Interviewer: What is the starting design, and how does it sit on its target?

Designer: It is a nanobody of 121 residues, set against a BON domain-containing protein from an Acidobacteriota bacterium, and the prediction cannot place it with any confidence. All structures and binding effects here are computed, not measured.

Interviewer: For reference, numbering runs sequentially along each chain rather than by an antibody scheme.

The target is: MKNFRLYPLAYLITFRCYAASPVSGEQMPSIHKRDSVKLDKLQRVVVEAAIRVTCGKFGWNLHAVNVQTVRISAVVIGACKAGTIVDALKTSAERRLRQTDCWTSQYSPWSERDSKRNLWTPAGVRGAIDQLTK

The starting nanobody is: QVQLQESGGGLVQAGGSLRLSCAASGTIDRIYYMGWYRQAPGKEREFVAAITIEGDTSYADSVKGRFTISRDNAKNTVYLQMNSLKPEDTAVYYCAVVAFPRGGNYAYEYWGQGTQVTVSS

Here is the predicted structure of the unmutated complex.
Amino acid sequence: MKNFRLYPLAYLITFRCYAASPVSGEQMPSIHKRDSVKLDKLQRVVVEAAIRVTCGKFGWNLHAVNVQTVRISAVVIGACKAGTIVDALKTSAERRLRQTDCWTSQYSPWSERDSKRNLWTPAGVRGAIDQLTK
Amino acid sequence: QVQLQESGGGLVQAGGSLRLSCAASGTIDRIYYMGWYRQAPGKEREFVAAITIEGDTSYADSVKGRFTISRDNAKNTVYLQMNSLKPEDTAVYYCAVVAFPRGGNYAYEYWGQGTQVTVSS
């Protein structure tokens, strides 16, 4: 069967913590510089919990999740656009970090960039799951 | 099903102490964290403290140094020791747990019914 699926079998979603740019020669004043964000142990627990709660709330099948100190990746199945899923995951994780007082900065903990890879084949889905569970 | 039972609230004079308990029962596979929230009349519910199964903690700024969260893993129970109580601590205190129920792929947030804490001058 060809080309009749509206959405991929799954998405590989990755988003990252905010990273300060290394700058040589030109630099913002120190009063405007923000430190790179690294998730401590409690923050990683809270972020994973947020992703799992959110996927349950929206009926998205969560096949894998990996929360590291600066990178969050998930293999998610949902009948919607990948952008909708990544936005919900980032928003929900930030909200829960604030709700547990693990994040008190006025800024988002996340980089604005994210990665959304469509997984159209069972082999692609298995490969993505294996990548996250190594 | 997970059920939460809070206890230990009451009336206390300013400067006094109370110890809240919250026992979780039912079919629990894995706990992410347990914690306490509070709501004063006319205000939004606010975070007080949380603890993970491995003992990592977080506290609201307004309670740091006065409140201590702890847990008993064998009893699935979380405690909140509240010292140096102030009238501003007057609220209904709610226990919350984020956990997997047995056999589930998703985590859920469970809430107790709340216990009243009243701090008089």

What does R102G, in CDR3, do?

Designer: It scores far above the start and becomes the working design. The nanobody now has a defined position, although its Gly102 makes no lasting contact with the target. The benefit may be indirect: removing a long, charged side chain could let the loop take a more suitable shape.

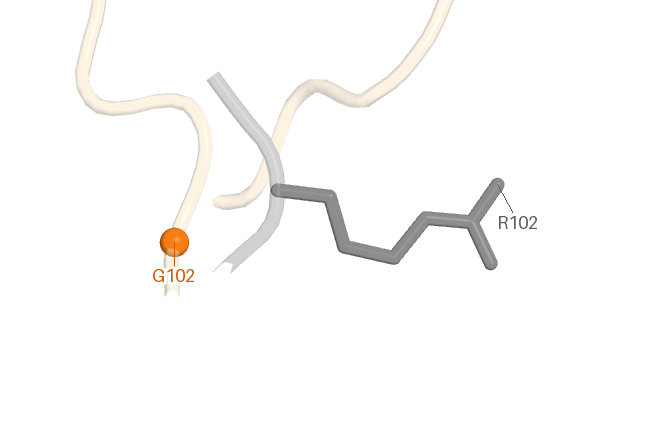
R102G, with the old side chain in gray and the new in orange; target residues, blue in these close-ups, are too distant to appear here. Here and below, any dashes link polar atoms that lie close in one sampled model; the text follows the consensus of the predictions, so the two can differ.

Interviewer: And Y106N, along the same loop?

Designer: It scores level with the working design, so Tyr106 stays. The tyrosine lies against the target's Cys55, Gly56, Trp60 and Asn61, hydrogen bonding to Asn61 and the Trp60 backbone. Asparagine keeps the Cys55 and Gly56 contacts and that backbone bond, which appears to be enough.

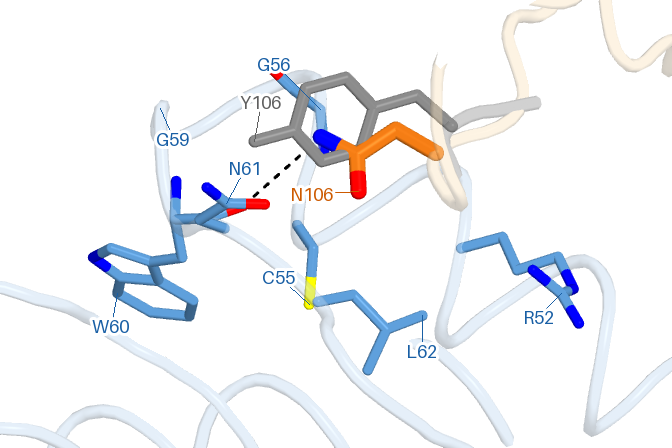
Y106N beside target residues Cys55, Gly56, Trp60 and Asn61.

Interviewer: How does Y32T fare in CDR1?

Designer: It is expected neither to help nor to hurt, and is not kept. Tyr32 covers the target's helical residues Val45, Glu48, Ala49 and Arg52, with a hydrogen bond to Arg52. Threonine only grazes Val45 and Ala49, but the nanobody's Asn105 gains a hydrogen bond to Arg52, which may compensate.

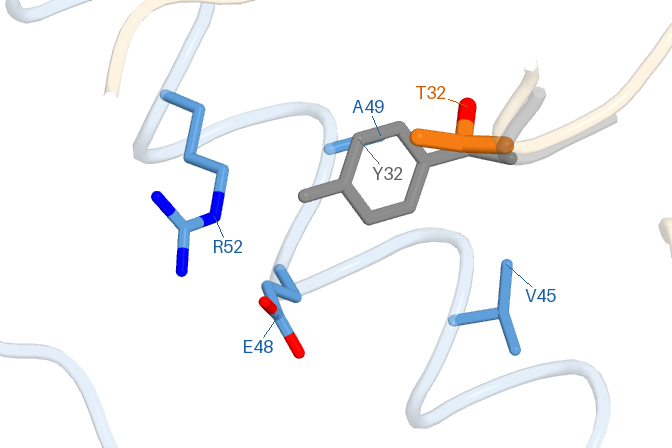
Y32T with the target's Val45, Glu48, Ala49 and Arg52.

Interviewer: What about its neighbor, with Y33H?

Designer: That variant scores far below the working design. Tyr33 rests on the target's Val46, Arg96 and Thr100 and hydrogen bonds to Arg96. With histidine, no reliable binding position emerges. The smaller, more polar ring probably cannot both cover that surface and reach the arginine.

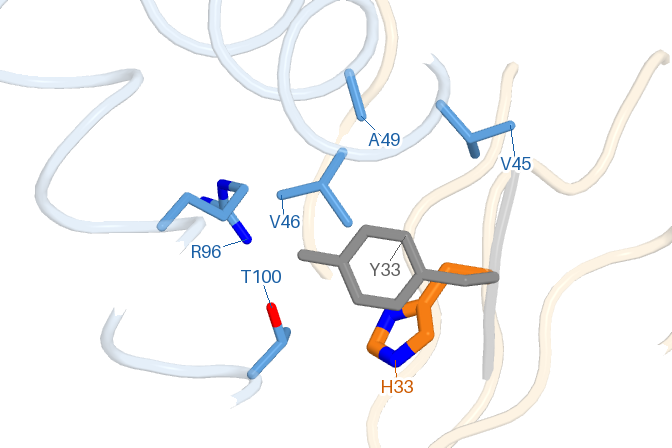
Y33H, laid onto the earlier design's pose, near target residues Val46, Arg96 and Thr100.

Interviewer: What happens with E109W in CDR3?

Designer: It is expected to hurt badly. Glu109 forms a salt bridge with the target's Arg96, and with tryptophan the predicted complex becomes uncertain. A bulky, neutral ring cannot replace that charge pairing, which is the likely reason.

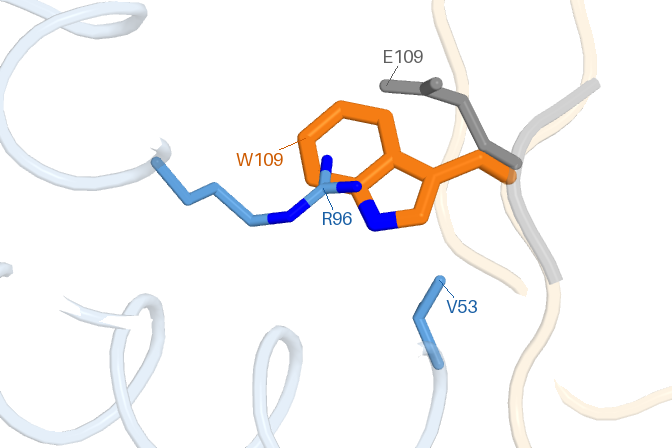
E109W, laid onto the earlier design's pose, with the target's Val53 and Arg96.

Interviewer: And E54W, in CDR2?

Designer: This also scores far below the working design. Glu54 pairs with the target's Lys41 in a salt bridge, while the tryptophan variant has no dependable placement. Lost charge, added bulk or both could be responsible.

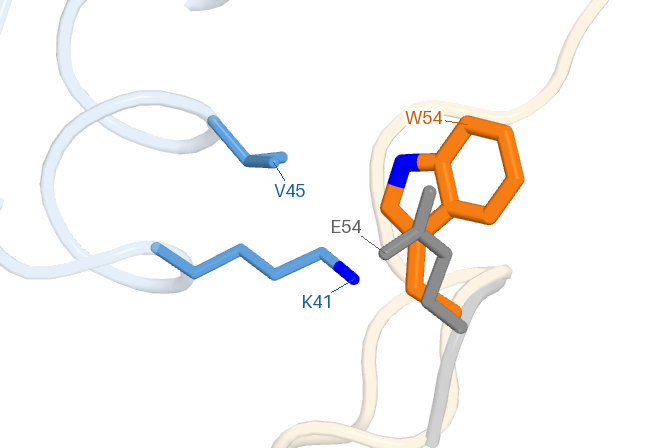
E54W next to target residues Lys41 and Val45.

Interviewer: How does Y106D compare?

Designer: A large drop puts it well below the working design. Tyr106's contacts with the target's Cys55, Gly56, Trp60 and Asn61 give way to an unsettled prediction. Since the similarly sized asparagine is tolerated, the negative charge is the likelier problem, perhaps because it is costly to shield from water.

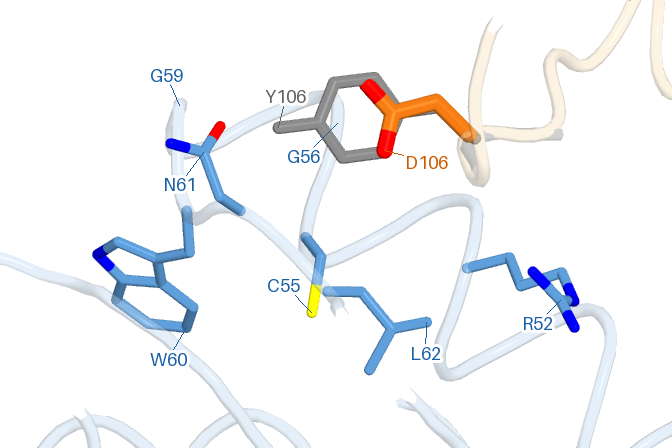
Y106D with the target's Cys55, Gly56, Trp60 and Asn61.

Interviewer: What does A107L do, one place along CDR3?

Designer: The swap is expected to hurt a great deal. Ala107 sits against the target's Arg52, and with leucine the nanobody finds no convincing position. My inference is that the loop runs too close to the helix to admit a larger side chain.

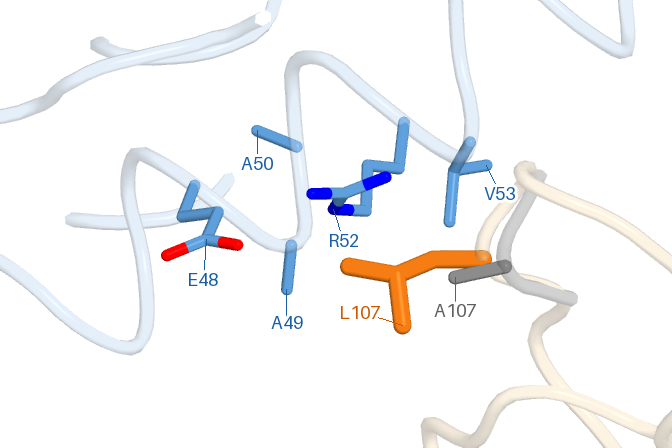
A107L, laid onto the earlier design's pose, beside target residues Ala49, Arg52 and Val53.

Interviewer: Back in CDR1, what about Y32K?

Designer: It scores far below the working design. Tyr32's contacts along the target helix, from Val45 to Arg52, are replaced by no clear arrangement. Threonine shows that the ring can be spared, so I suspect the positive charge near Arg52, even with Glu48 close by.

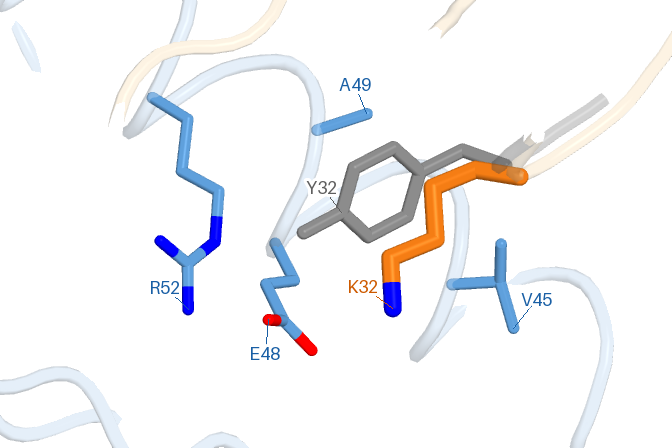
Y32K among the target's Val45, Glu48, Ala49 and Arg52.

Interviewer: How does P101L in CDR3 come out?

Designer: It scores above the working design and takes its place, so R102G and P101L both carry forward. Neither proline nor leucine touches the target consistently, so contacts do not explain the gain. Removing proline's backbone constraint may let the loop settle more easily.

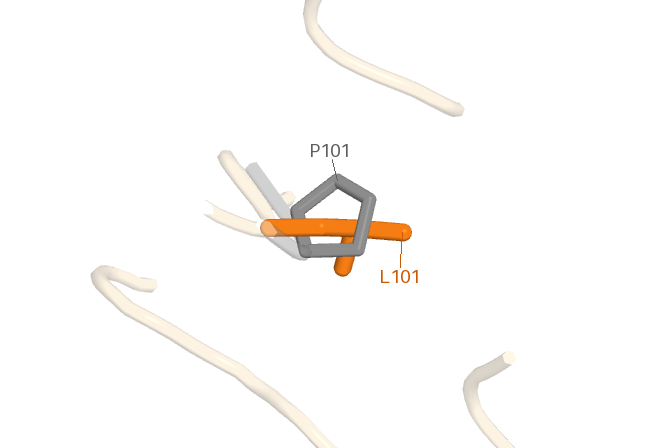
P101L, with no target residue near enough to be drawn.

Interviewer: And N105T in that loop?

Designer: No real change is expected, and Asn105 stays. Either residue hydrogen bonds through its backbone to the target's Arg52, bonds to the backbone of Leu62, and nestles against that leucine. Threonine seems an adequate small, polar substitute. The nanobody's Asp56 also picks up contact with the target's Leu42, without evident benefit.

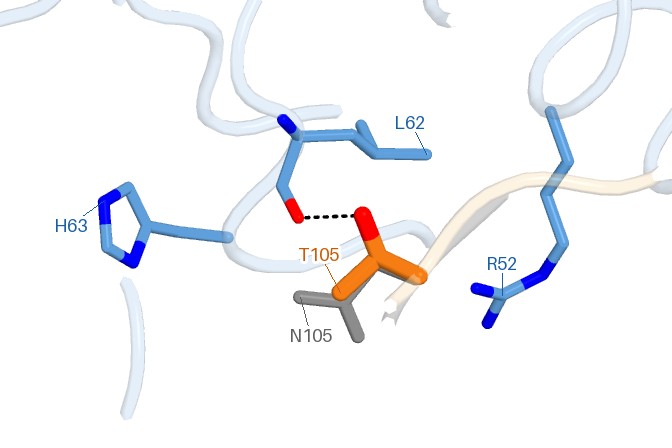
N105T with target residues Arg52, Leu62 and His63.

Interviewer: What is the result of A107V?

Designer: Valine scores far below the working design. Ala107's close fit against the target's Arg52 again gives way to an uncertain complex. With leucine and valine both faring so poorly, this position appears to have very little spare room.

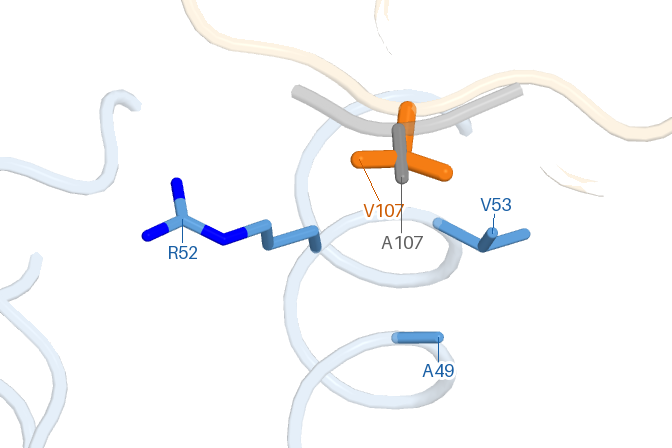
A107V near the target's Ala49, Arg52 and Val53.

Interviewer: What about Y106F?

Designer: It is expected to hurt severely. Phenylalanine still lies on the target's Cys55, Gly56 and Trp60, but loses tyrosine's hydrogen bonds to Asn61 and the Trp60 backbone. Elsewhere, the nanobody's Tyr32 loses its Val45 contact and a hydrogen bond to Glu48, and its Arg30 comes near the target's like-charged Arg52. Asparagine, tested on an earlier working design, keeps the Trp60 bond and is tolerated, so a neutral hydrogen-bonding group may matter more than the ring.

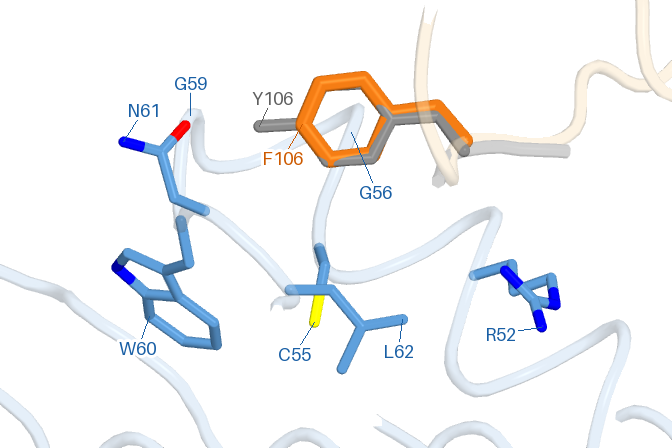
Y106F alongside target residues Cys55, Gly56, Trp60 and Asn61.

Interviewer: How does F100L fare in CDR3?

Designer: This variant scores far above the working design and replaces it, adding F100L to the swaps already kept. Phenylalanine and leucine each only brush the target's Arg52. Meanwhile the nanobody's Asp56 gains contact with Leu42, and its Asn105 stops resting against Leu62. Those shifts hardly explain so large a gain; the smaller side chain may suit the loop's own shape.

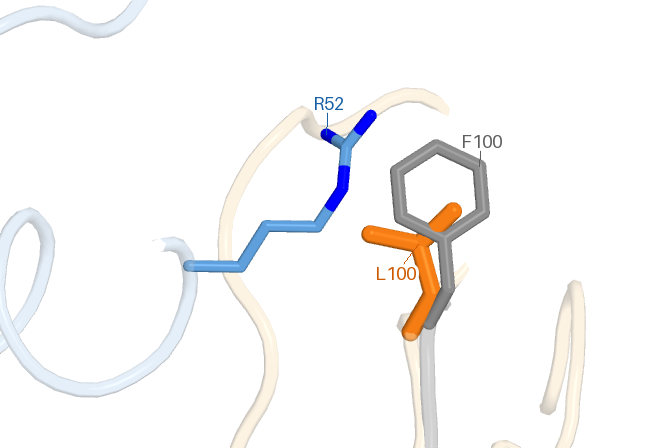
F100L with the target's Arg52.

Interviewer: And N105Y?

Designer: It scores below the working design. Tyrosine preserves the bond from its own backbone to the target's Arg52 but loses asparagine's hydrogen bond to the Leu62 backbone. Threonine keeps that bond at no cost in score, which suggests that a short polar side chain fits best.

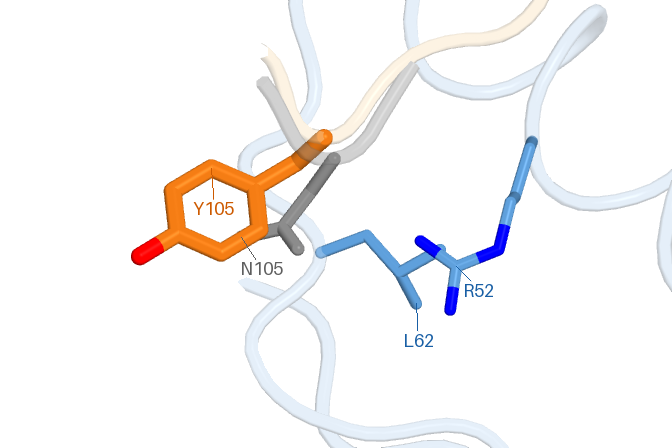
N105Y beside target residues Arg52 and Leu62.

Interviewer: What does D29S do in CDR1?

Designer: The score is essentially unchanged, and the swap is not adopted. Neither aspartate nor serine has a persistent target contact, so the charge here seems to matter little.

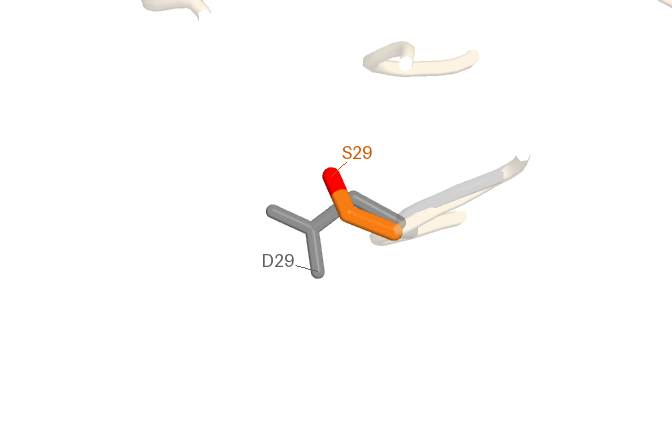
D29S, with no target residue close enough to show.

Interviewer: How about D56S in CDR2?

Designer: It comes out about even with the working design, so Asp56 remains. Aspartate leans on the target's Lys41 and Leu42, whereas serine touches only Leu42. Both the Lys41 contact and the charge appear dispensable here.

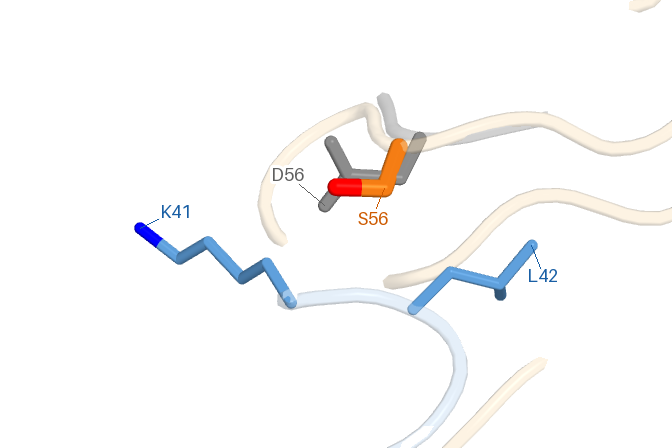
D56S with the target's Lys41 and Leu42.

Interviewer: And D56Y at the same position?

Designer: It is expected to make no appreciable difference, and the working design stands. Tyrosine meets the target's Lys41 and Leu42 just as aspartate does. Tolerance of small, acidic and aromatic side chains suggests a roomy edge of the interface.

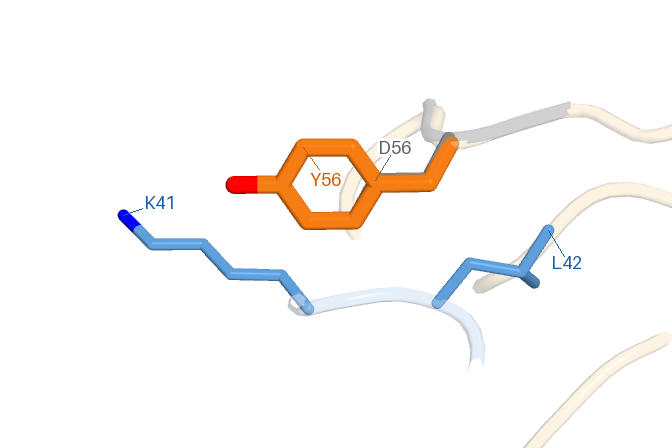
D56Y against target residues Lys41 and Leu42.

Interviewer: Which design is best overall?

Designer: The one combining F100L, P101L and R102G, which scores far above the start and has a confidently predicted interface.

Its sequence is: QVQLQESGGGLVQAGGSLRLSCAASGTIDRIYYMGWYRQAPGKEREFVAAITIEGDTSYADSVKGRFTISRDNAKNTVYLQMNSLKPEDTAVYYCAVVALLGGGNYAYEYWGQGTQVTVSS

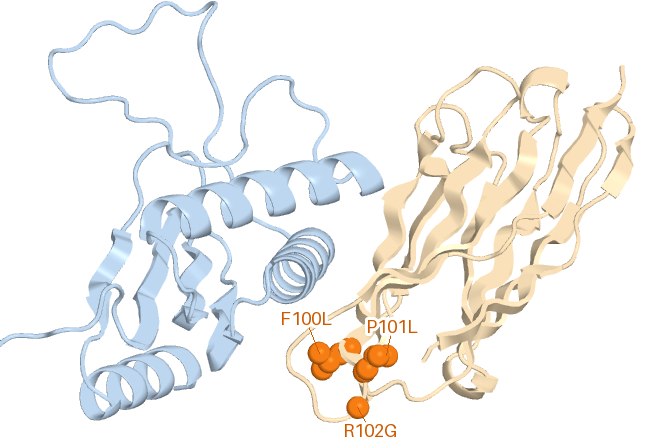
The whole final complex, with the target pale blue, the nanobody pale orange and the side chains that differ from the start as orange spheres.

Interviewer: So what does this target want from a binder?

Designer: The predictions favor a binder that covers the helical surface around Val45, Arg52 and Arg96 and reaches the neighboring loops. On the nanobody, they favor Tyr33 and the acidic Glu109 facing the target's Arg96, and the small Ala107 against Arg52, where the backbones hydrogen bond. Position 106 suits a neutral hydrogen-bonding side chain, tyrosine or asparagine, toward the Trp60 backbone. Position 105 suits asparagine or threonine toward Leu62, and position 32 accepts tyrosine or threonine. Glu54 looks worth keeping, although its salt bridge is not among the final design's contacts.

The nanobody's Tyr37, Phe47 and Ser58 also meet the target's stretch from Gln99 to Asp101, and its Thr52 meets Val45, but no variant tests them. Positions 29 and 56 appear permissive.

The predictions disfavor lysine at 32, histidine at 33, tryptophan at 54 or 109, tyrosine at 105, aspartate or phenylalanine at 106, and added bulk at 107. They favor leucine, leucine and glycine at 100 to 102, which scarcely touch the target and probably help by shaping CDR3 so that the residues after them can make their contacts.